Biochemist: Which surface of our target, a YCII-related domain-containing protein from Cyanophyceae, does this 64-residue minibinder cover?

Target sequence: MAWFVKLEEGIVTKARFDAVVPEHLAWLAQLERQGHRPVSGYWADRRGCNGDGAGGMLLFWADSWEEADALVRQDPLIRHGCVRWTLHAWTTVFGSPGAH

Starting binder: METEAERVARLIRAFGYDPDDPDFDREAFLADHEEAMREFGSQFLSPEEIEEEIERVRRFFEGQ

Modelled complex:
Amino acid sequence: MAWFVKLEEGIVTKARFDAVVPEHLAWLAQLERQGHRPVSGYWADRRGCNGDGAGGMLLFWADSWEEADALVRQDPLIRHGCVRWTLHAWTTVFGSPGAH
Amino acid sequence: METEAERVARLIRAFGYDPDDPDFDREAFLADHEEAMREFGSQFLSPEEIEEEIERVRRFFEGQ
């Protein structure tokens, strides 16, 4: 079991991206209901970004990399081709993600 | 092009309901959709776009 981080950047028009947003939010709610403790956010500004797309990070808890990979591939933003993304197992060194 | 009925059916499924069940809990779905849009939608959408999506789905069930 570990924390996993999905980093993402939008690669489609705002209109195409926004059309998928309601399903993406449903998927996040499902992750929470299943106990994956999602913490989702996007960059508040463009500082530190090298691309033109909107970008963000999802942090979540899963039993294995294989489970985490399967879960994120069901993200509607990924299924509809709206983002490029990477997935990483994340080891905390200091602090705790997201208050519950 | 996807019809509004097809879009709403996909959305109902994404929230964990069965749109093909005539007895599915429509009020629970509407509450879940509204909550998700208002709680998390600002990451992606303006306040006006959020309220427009909520009303659009509500209006679909009202037969508008």

Structural biologist: Mostly an exposed helical stretch. Target Phe17, Val21, Pro22, Leu25 and Ala26 form a nonpolar patch, bordered by charged Lys14, Asp18 and Glu23, with Tyr42 on a nearby strand. Every structure and outcome here is computed, and none rests on a binding measurement.

Biochemist: With the starting binder as the working design, what does Ala14→Pro/Glu53→Gln do?

Structural biologist: Ala14, in the binder's first helix, rests against target Glu23, and Glu53, in the third, against target Pro22. Predicted affinity decreases. No reliable binding pose emerges, though proline, which lacks a backbone NH, may disturb the helix.

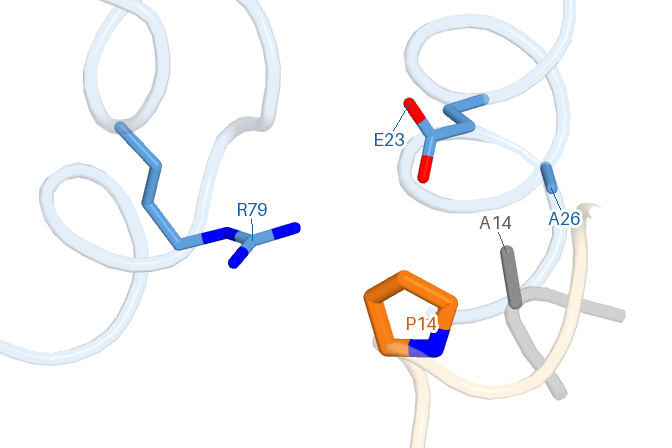
Ala14→Pro is overlaid on the earlier pose, with the old side chain gray, the new one orange and target Glu23, Ala26 and Arg79 blue. The close-ups each come from a single predicted structure, whose polar contacts are dashed; the discussion ignores those that don't recur across predictions.

Biochemist: What about Phe15→Glu/Gln43→Thr?

Structural biologist: Phe15 covers target Ala26, while Gln43, in the binder's second helix, lies against target Tyr42. This variant is predicted to bind more weakly. Its placement is uncertain, but a carboxylate is probably a poor partner for alanine's methyl group.

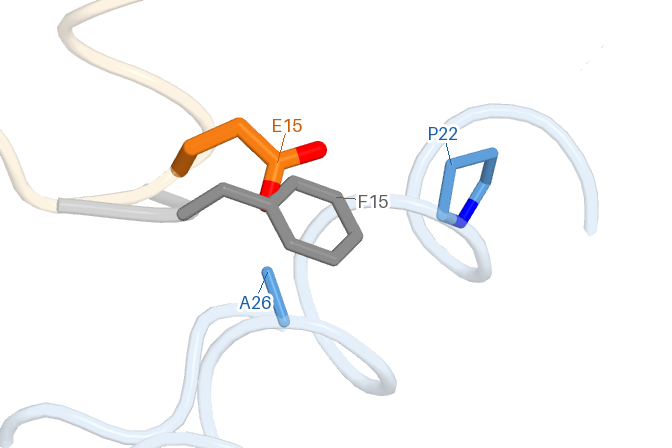
Phe15→Glu is superposed on the earlier pose beside target Pro22 and Ala26.

Biochemist: And Leu11→Val/Gln43→Pro?

Structural biologist: Leu11 reaches from the first helix to target Pro22 and Glu23, and Gln43 meets target Tyr42. The pair is predicted to be damaging. Without a dependable pose, I can only suggest that valine falls short or proline distorts the second helix.

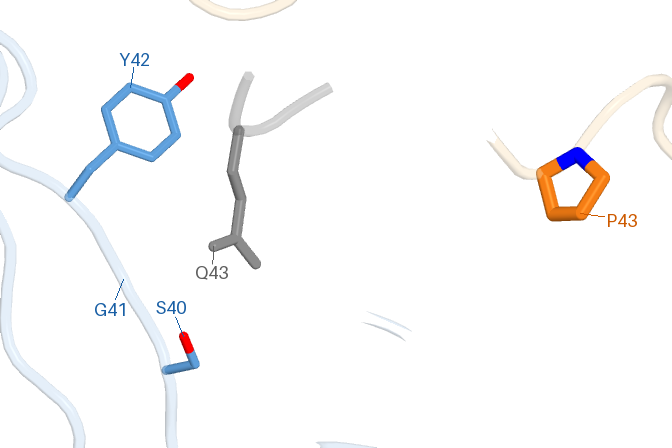
Gln43→Pro is overlaid on the earlier pose near target Ser40, Gly41 and Tyr42.

Biochemist: How does Ala14→His/Phe15→Ile fare?

Structural biologist: These neighbours touch target Glu23 and Ala26, respectively. Predicted affinity decreases, and the new contacts are unresolved. Enlarging one side chain while swapping the adjacent ring for a branched group may spoil the fit between helices.

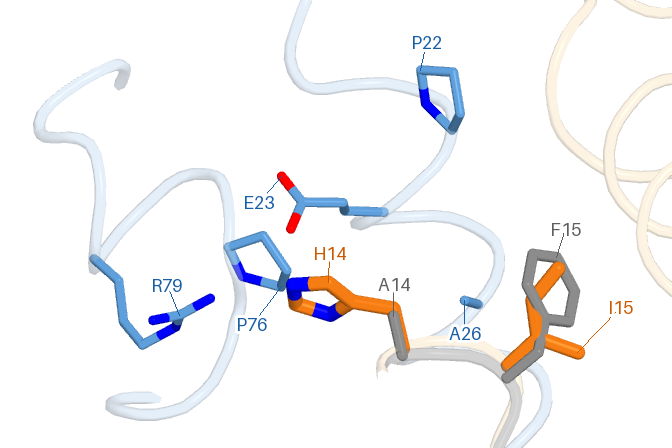
Ala14→His/Phe15→Ile is set on the earlier pose with target Pro22, Glu23, Ala26, Pro76 and Arg79.

Biochemist: What happens with Arg10→Glu/Leu45→His?

Structural biologist: Arg10 forms a salt bridge with target Glu23, and Leu45, in a binder loop, leans on target Asp18 and Val21. Weaker binding is predicted, with no trustworthy pose. Either the charge reversal or the more polar histidine beside valine could contribute.

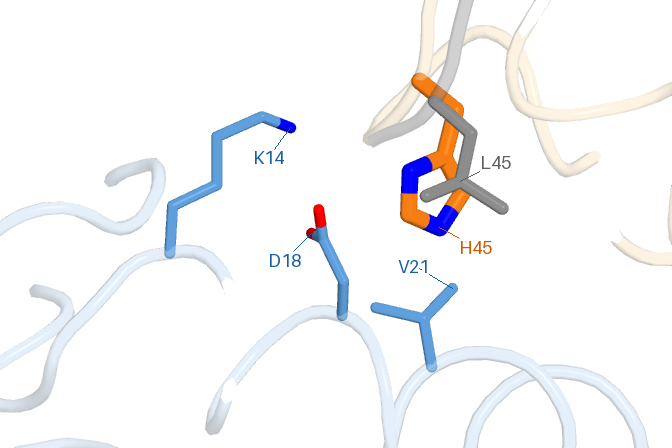
Leu45→His appears with target Lys14, Asp18 and Val21.

Biochemist: And Gln43→Tyr/Phe44→Tyr?

Structural biologist: Gln43 contacts target Tyr42, while Phe44 nestles among target Phe17, Val21, His24 and Leu25. The combination is predicted to be damaging. The binder cannot be placed reliably; a bulky ring at binder position 43 might crowd the strand, but this variant cannot separate the replacements.

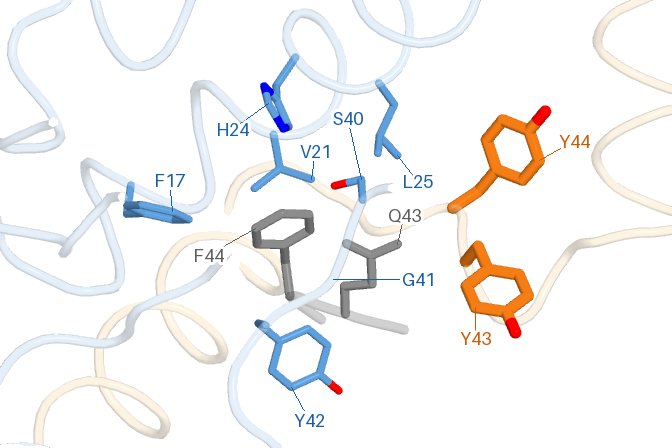
Gln43→Tyr/Phe44→Tyr is overlaid on the earlier pose with target Phe17, Val21, His24, Leu25 and Tyr42.

Biochemist: What follows from Arg10→Lys/Ser42→Phe?

Structural biologist: Arg10 pairs with target Glu23, and the backbone of binder Ser42 hydrogen-bonds to target Tyr42. Predicted affinity decreases. Lysine keeps the charge and phenylalanine keeps the backbone groups, so with no clear pose, the contacts leave this unexplained.

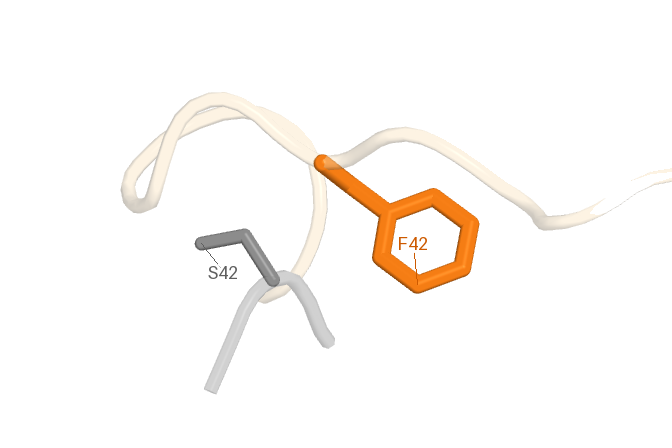
Ser42→Phe is superposed on the earlier pose, with no target residue close enough to draw.

Biochemist: How about Arg10→Glu/His33→Leu?

Structural biologist: Arg10 has that salt bridge, whereas His33, in the second helix, only grazes target Pro22. The pair is predicted to be tolerated, with essentially no change, and is not carried forward. Glu10 sits against the like-charged target Glu23, but forms a salt bridge with target Arg79 and a hydrogen bond with target His80, which may compensate. That makes Leu45→His the likelier problem in the earlier pairing.

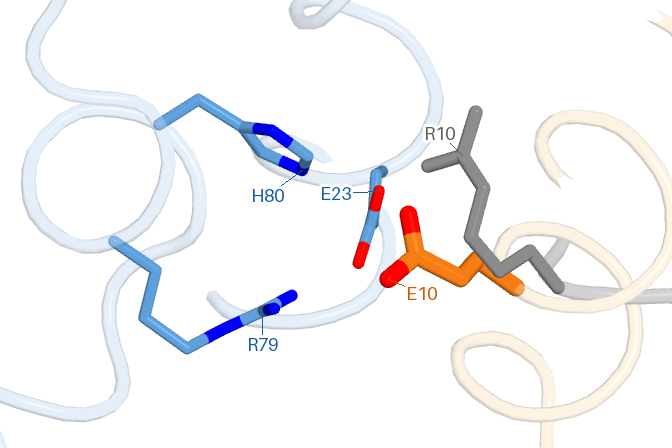
Arg10→Glu is shown with target Glu23, Arg79 and His80.

Biochemist: What does Arg10→Asp/Leu11→Pro do?

Structural biologist: Both original residues contact target Glu23, and Leu11 also covers target Pro22. The variant is predicted to bind more weakly. Its pose is unsettled, plausibly because proline disrupts the first helix while removing leucine's nonpolar reach.

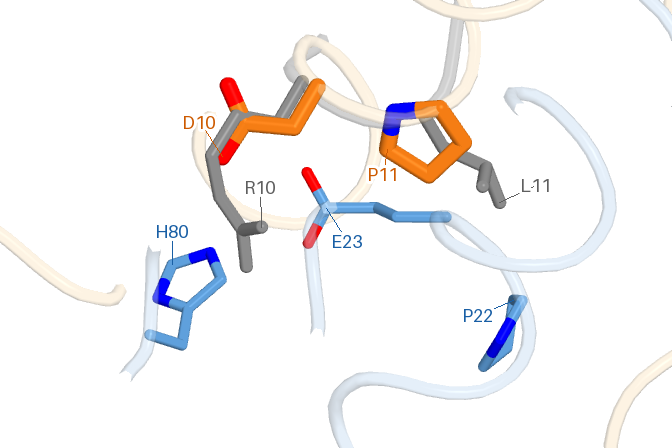
Arg10→Asp/Leu11→Pro is set on the earlier pose beside target Pro22, Glu23 and His80.

Biochemist: And Phe15→Tyr/Phe44→Tyr?

Structural biologist: Phe15 lies over target Ala26, and Phe44 among target Phe17, Val21, His24 and Leu25. Predicted affinity increases greatly, and this becomes the working design. Both rings keep their contacts, while Tyr44 adds hydrogen bonds to target Glu8 and His24 and reaches target Leu77. Binder Ala36 now meets target Leu25, though binder Ser42 loses its backbone hydrogen bond. Hydroxyls may help by offering polar contacts without sacrificing aromatic packing, but neither replacement earns the credit alone.

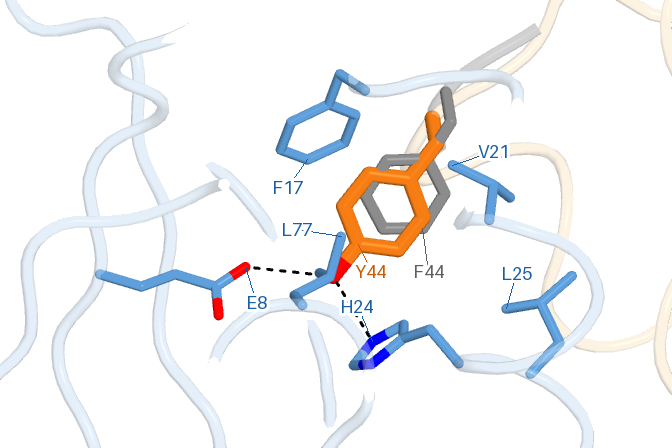
Phe44→Tyr is shown among target Glu8, Phe17, Val21, His24, Leu25 and Leu77.

Biochemist: What about Asp32→Glu/Ala36→Thr?

Structural biologist: In the second helix, Asp32 forms a salt bridge with target Arg33, and Ala36 touches target Leu25. The variant is predicted to bind much more tightly, so both replacements join the working design. Each keeps its partner. Elsewhere, binder Leu11 and Ala14 gain contact with target Glu23, and Ala14 makes a backbone-to-backbone hydrogen bond with target Trp27. Binder Gln43 lets go of target Ser40, and Tyr44 loses its bond to target Glu8. The larger side chains may seat the first helix better indirectly.

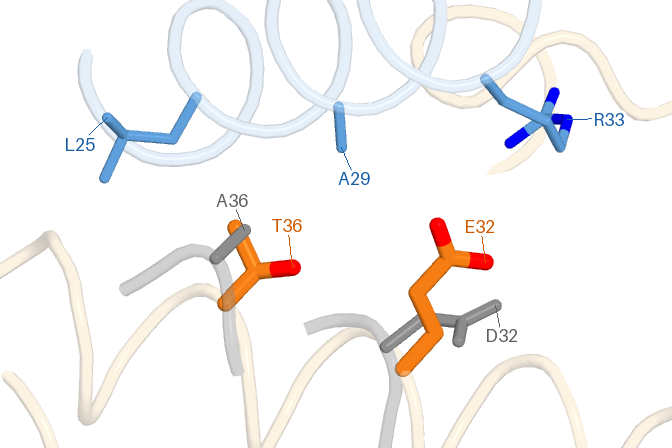
Asp32→Glu/Ala36→Thr appears with target Leu25, Ala29 and Arg33.

Biochemist: How does Tyr15→Phe/Thr36→Ala compare?

Structural biologist: Tyr15 now covers target Ala26 and Ala29, its backbone bonding to target Arg33, and Thr36 touches target Leu25. Predicted affinity decreases sharply. Phe15 retains only Ala26, and Ala36 keeps Leu25. Some polar contacts appear elsewhere, but hydrogen bonds vanish from binder Ala14 to target Trp27 and Gln30, and from binder Tyr17 to target Arg33. Tyr15, Thr36 or both probably support that network.

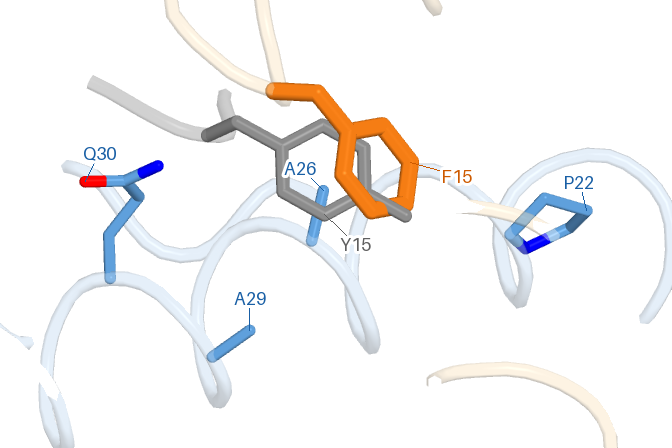
Tyr15→Phe is shown near target Pro22, Ala26, Ala29 and Gln30.

Biochemist: And Ala14→Met/Tyr15→His?

Structural biologist: Ala14 touches target Glu23 and has those two backbone bonds, while Tyr15 spans target Ala26 and Ala29. The pair is predicted to be severely damaging. Met14 contacts target Glu23, Ala26 and Trp27 without the backbone bonds, and His15 reaches only Ala26. Target Arg33 loses its links to binder residues 15, 17 and 32. Methionine may hold the backbone away, or histidine may cover too little surface.

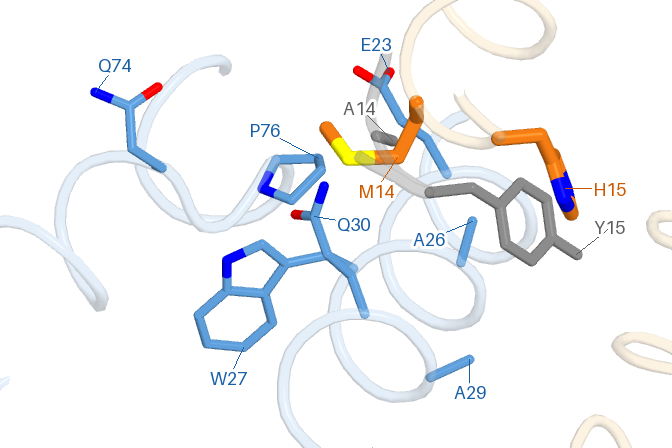
Ala14→Met/Tyr15→His appears with target Glu23, Ala26, Trp27, Ala29 and Gln30.

Biochemist: What happens with Arg10→Lys/Leu45→Ile?

Structural biologist: Arg10 pairs with target Glu23 and lies against target His80; Leu45 meets target Asp18 and Val21. Much weaker binding is predicted, with no credible pose. Charge and hydrophobicity are preserved, so side-chain shape may matter at one or both sites.

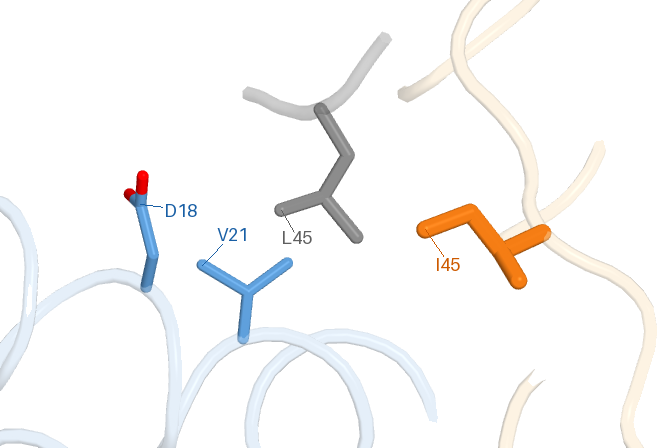
Leu45→Ile is overlaid on the earlier pose beside target Asp18 and Val21.

Biochemist: How about His33→Ile/Gln43→Glu?

Structural biologist: His33 brushes target Pro22, and Gln43 holds target Tyr42 through packing and a backbone hydrogen bond. Predicted affinity decreases substantially. Ile33 remains peripheral, while Glu43 touches target Gly41 instead. The binder shifts and Ala14 loses both backbone bonds, suggesting that changes in the second helix can unseat the first.

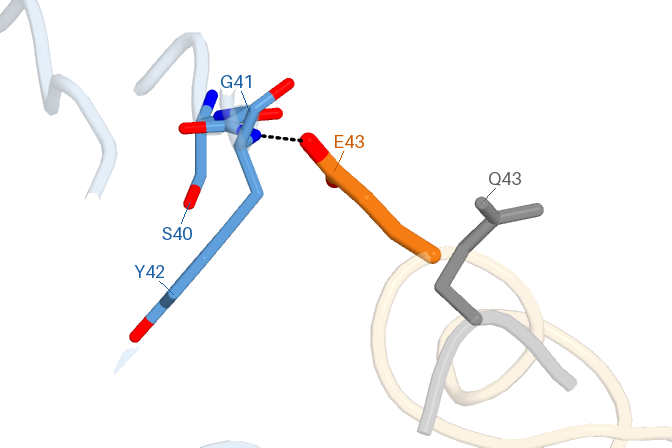
Gln43→Glu is shown with target Ser40, Gly41 and Tyr42.

Biochemist: What does His33→Trp/Thr36→Ile do?

Structural biologist: His33 hardly reaches target Pro22, and Thr36 rests on target Leu25. This variant is predicted to bind far more weakly. Trp33 hydrogen-bonds to the backbone of Pro22 and touches target Ala26, while Ile36 spans target Leu25 and Ala29. Yet binder Ala14 loses its bond to target Trp27, as does binder Tyr17 to target Arg33. The added bulk may wedge those partners apart.

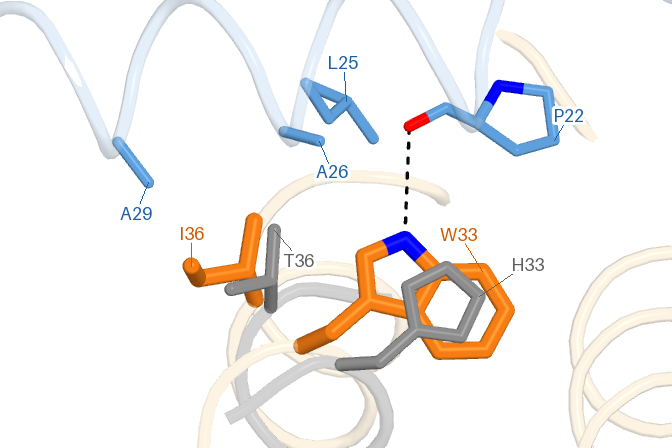
His33→Trp/Thr36→Ile appears beside target Pro22, Leu25, Ala26 and Ala29.

Biochemist: And Tyr17→Ser/Met37→Phe?

Structural biologist: Tyr17, in a binder loop, lies against target Arg33 and hydrogen-bonds to it, while Met37 touches target Pro22. A large decrease in affinity is predicted. Ser17 finds no stable partner, and although Phe37 contacts target Val21, Pro22 and Leu25, the binder moves and Ala14 loses its backbone bonds. Serine is probably too short, and the rigid ring may displace the helices.

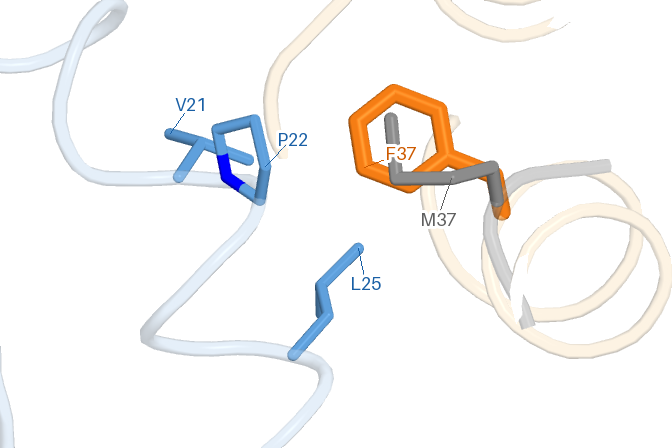
Met37→Phe is shown with target Val21, Pro22 and Leu25.

Biochemist: How does Arg10→Gln/Ala14→Asn fare?

Structural biologist: Arg10 engages target Glu23 and His80, and Ala14 engages target Glu23, Trp27 and Gln30. Predicted affinity decreases. Gln10 merely skims target Glu23 and Arg79. Asn14 touches target Ala26 and Trp27, and its backbone bonds instead to target Arg33, which parts from binder Tyr17. The missing salt bridge or the rearranged hydrogen bonds could be responsible.

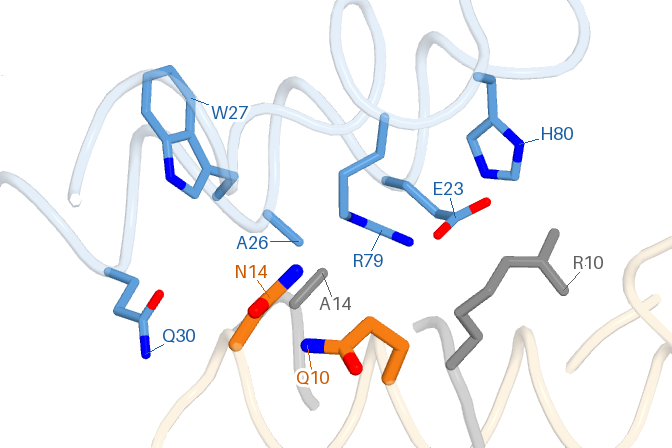
Arg10→Gln/Ala14→Asn appears with target Glu23, Ala26, Trp27, Gln30, Arg79 and His80.

Biochemist: What about Tyr44→Leu/Glu53→Asp?

Structural biologist: Tyr44 sits against target Phe17 and Val21, and Glu53 against target Pro22. The pair is predicted to be highly damaging. No reliable arrangement emerges, but both side chains shrink, which may leave the nonpolar patch poorly covered.

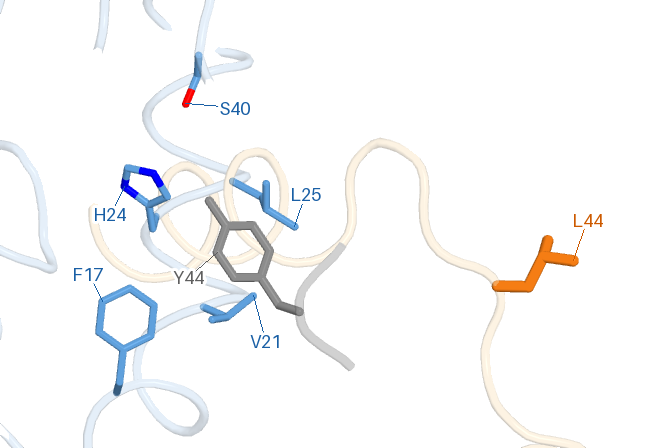
Tyr44→Leu is set on the earlier pose among target Phe17, Val21, His24, Leu25 and Ser40.

Biochemist: Which design comes out best overall?

Structural biologist: The working design carrying Phe15→Tyr/Asp32→Glu/Ala36→Thr/Phe44→Tyr. It is predicted to bind much more tightly than the starting binder, with a confidently modelled interface.

Its sequence is: METEAERVARLIRAYGYDPDDPDFDREAFLAEHEETMREFGSQYLSPEEIEEEIERVRRFFEGQ

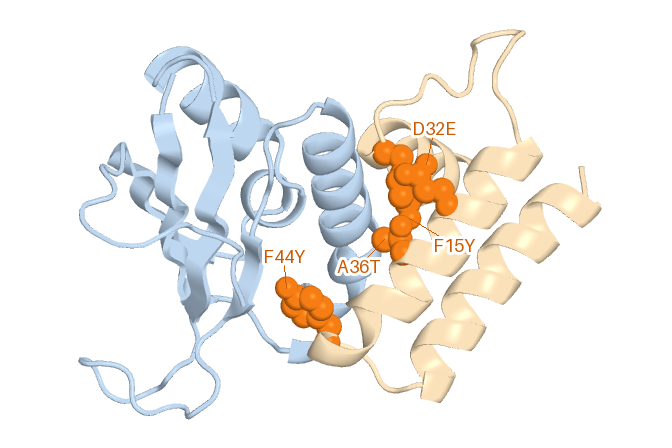
The whole complex shows the target in pale blue and the binder in pale orange, with side chains that differ from the start as orange spheres.

Biochemist: So what does this target want from a binder?

Structural biologist: The predictions favor nonpolar cover with polar contacts around it. An aromatic ring at binder position 44 and leucine at 45 cover target Phe17 and Val21. Binder Leu11, Met37 and Glu53 surround target Pro22, binder Thr36 and Phe40 meet target Leu25, and binder Tyr15 spans target Ala26 and Ala29.

At the edges, they favor a small alanine at binder position 14, whose backbone bonds to target Trp27 and Gln30, along with tyrosine at 17 and glutamate at 32 for target Arg33, and glutamine at 43 for target Tyr42. Arginine at 10 suits target Glu23, although glutamate is tolerated in one pairing.

They disfavor proline in the contacting helices, extra bulk at 14, 36 or 37, and smaller side chains at 15, 17 or 44. Because the replacements come in pairs, these individual preferences are inferences. Above all, the predictions discourage adding side-chain contacts at the expense of the hydrogen bonds to target Trp27, Gln30 and Arg33.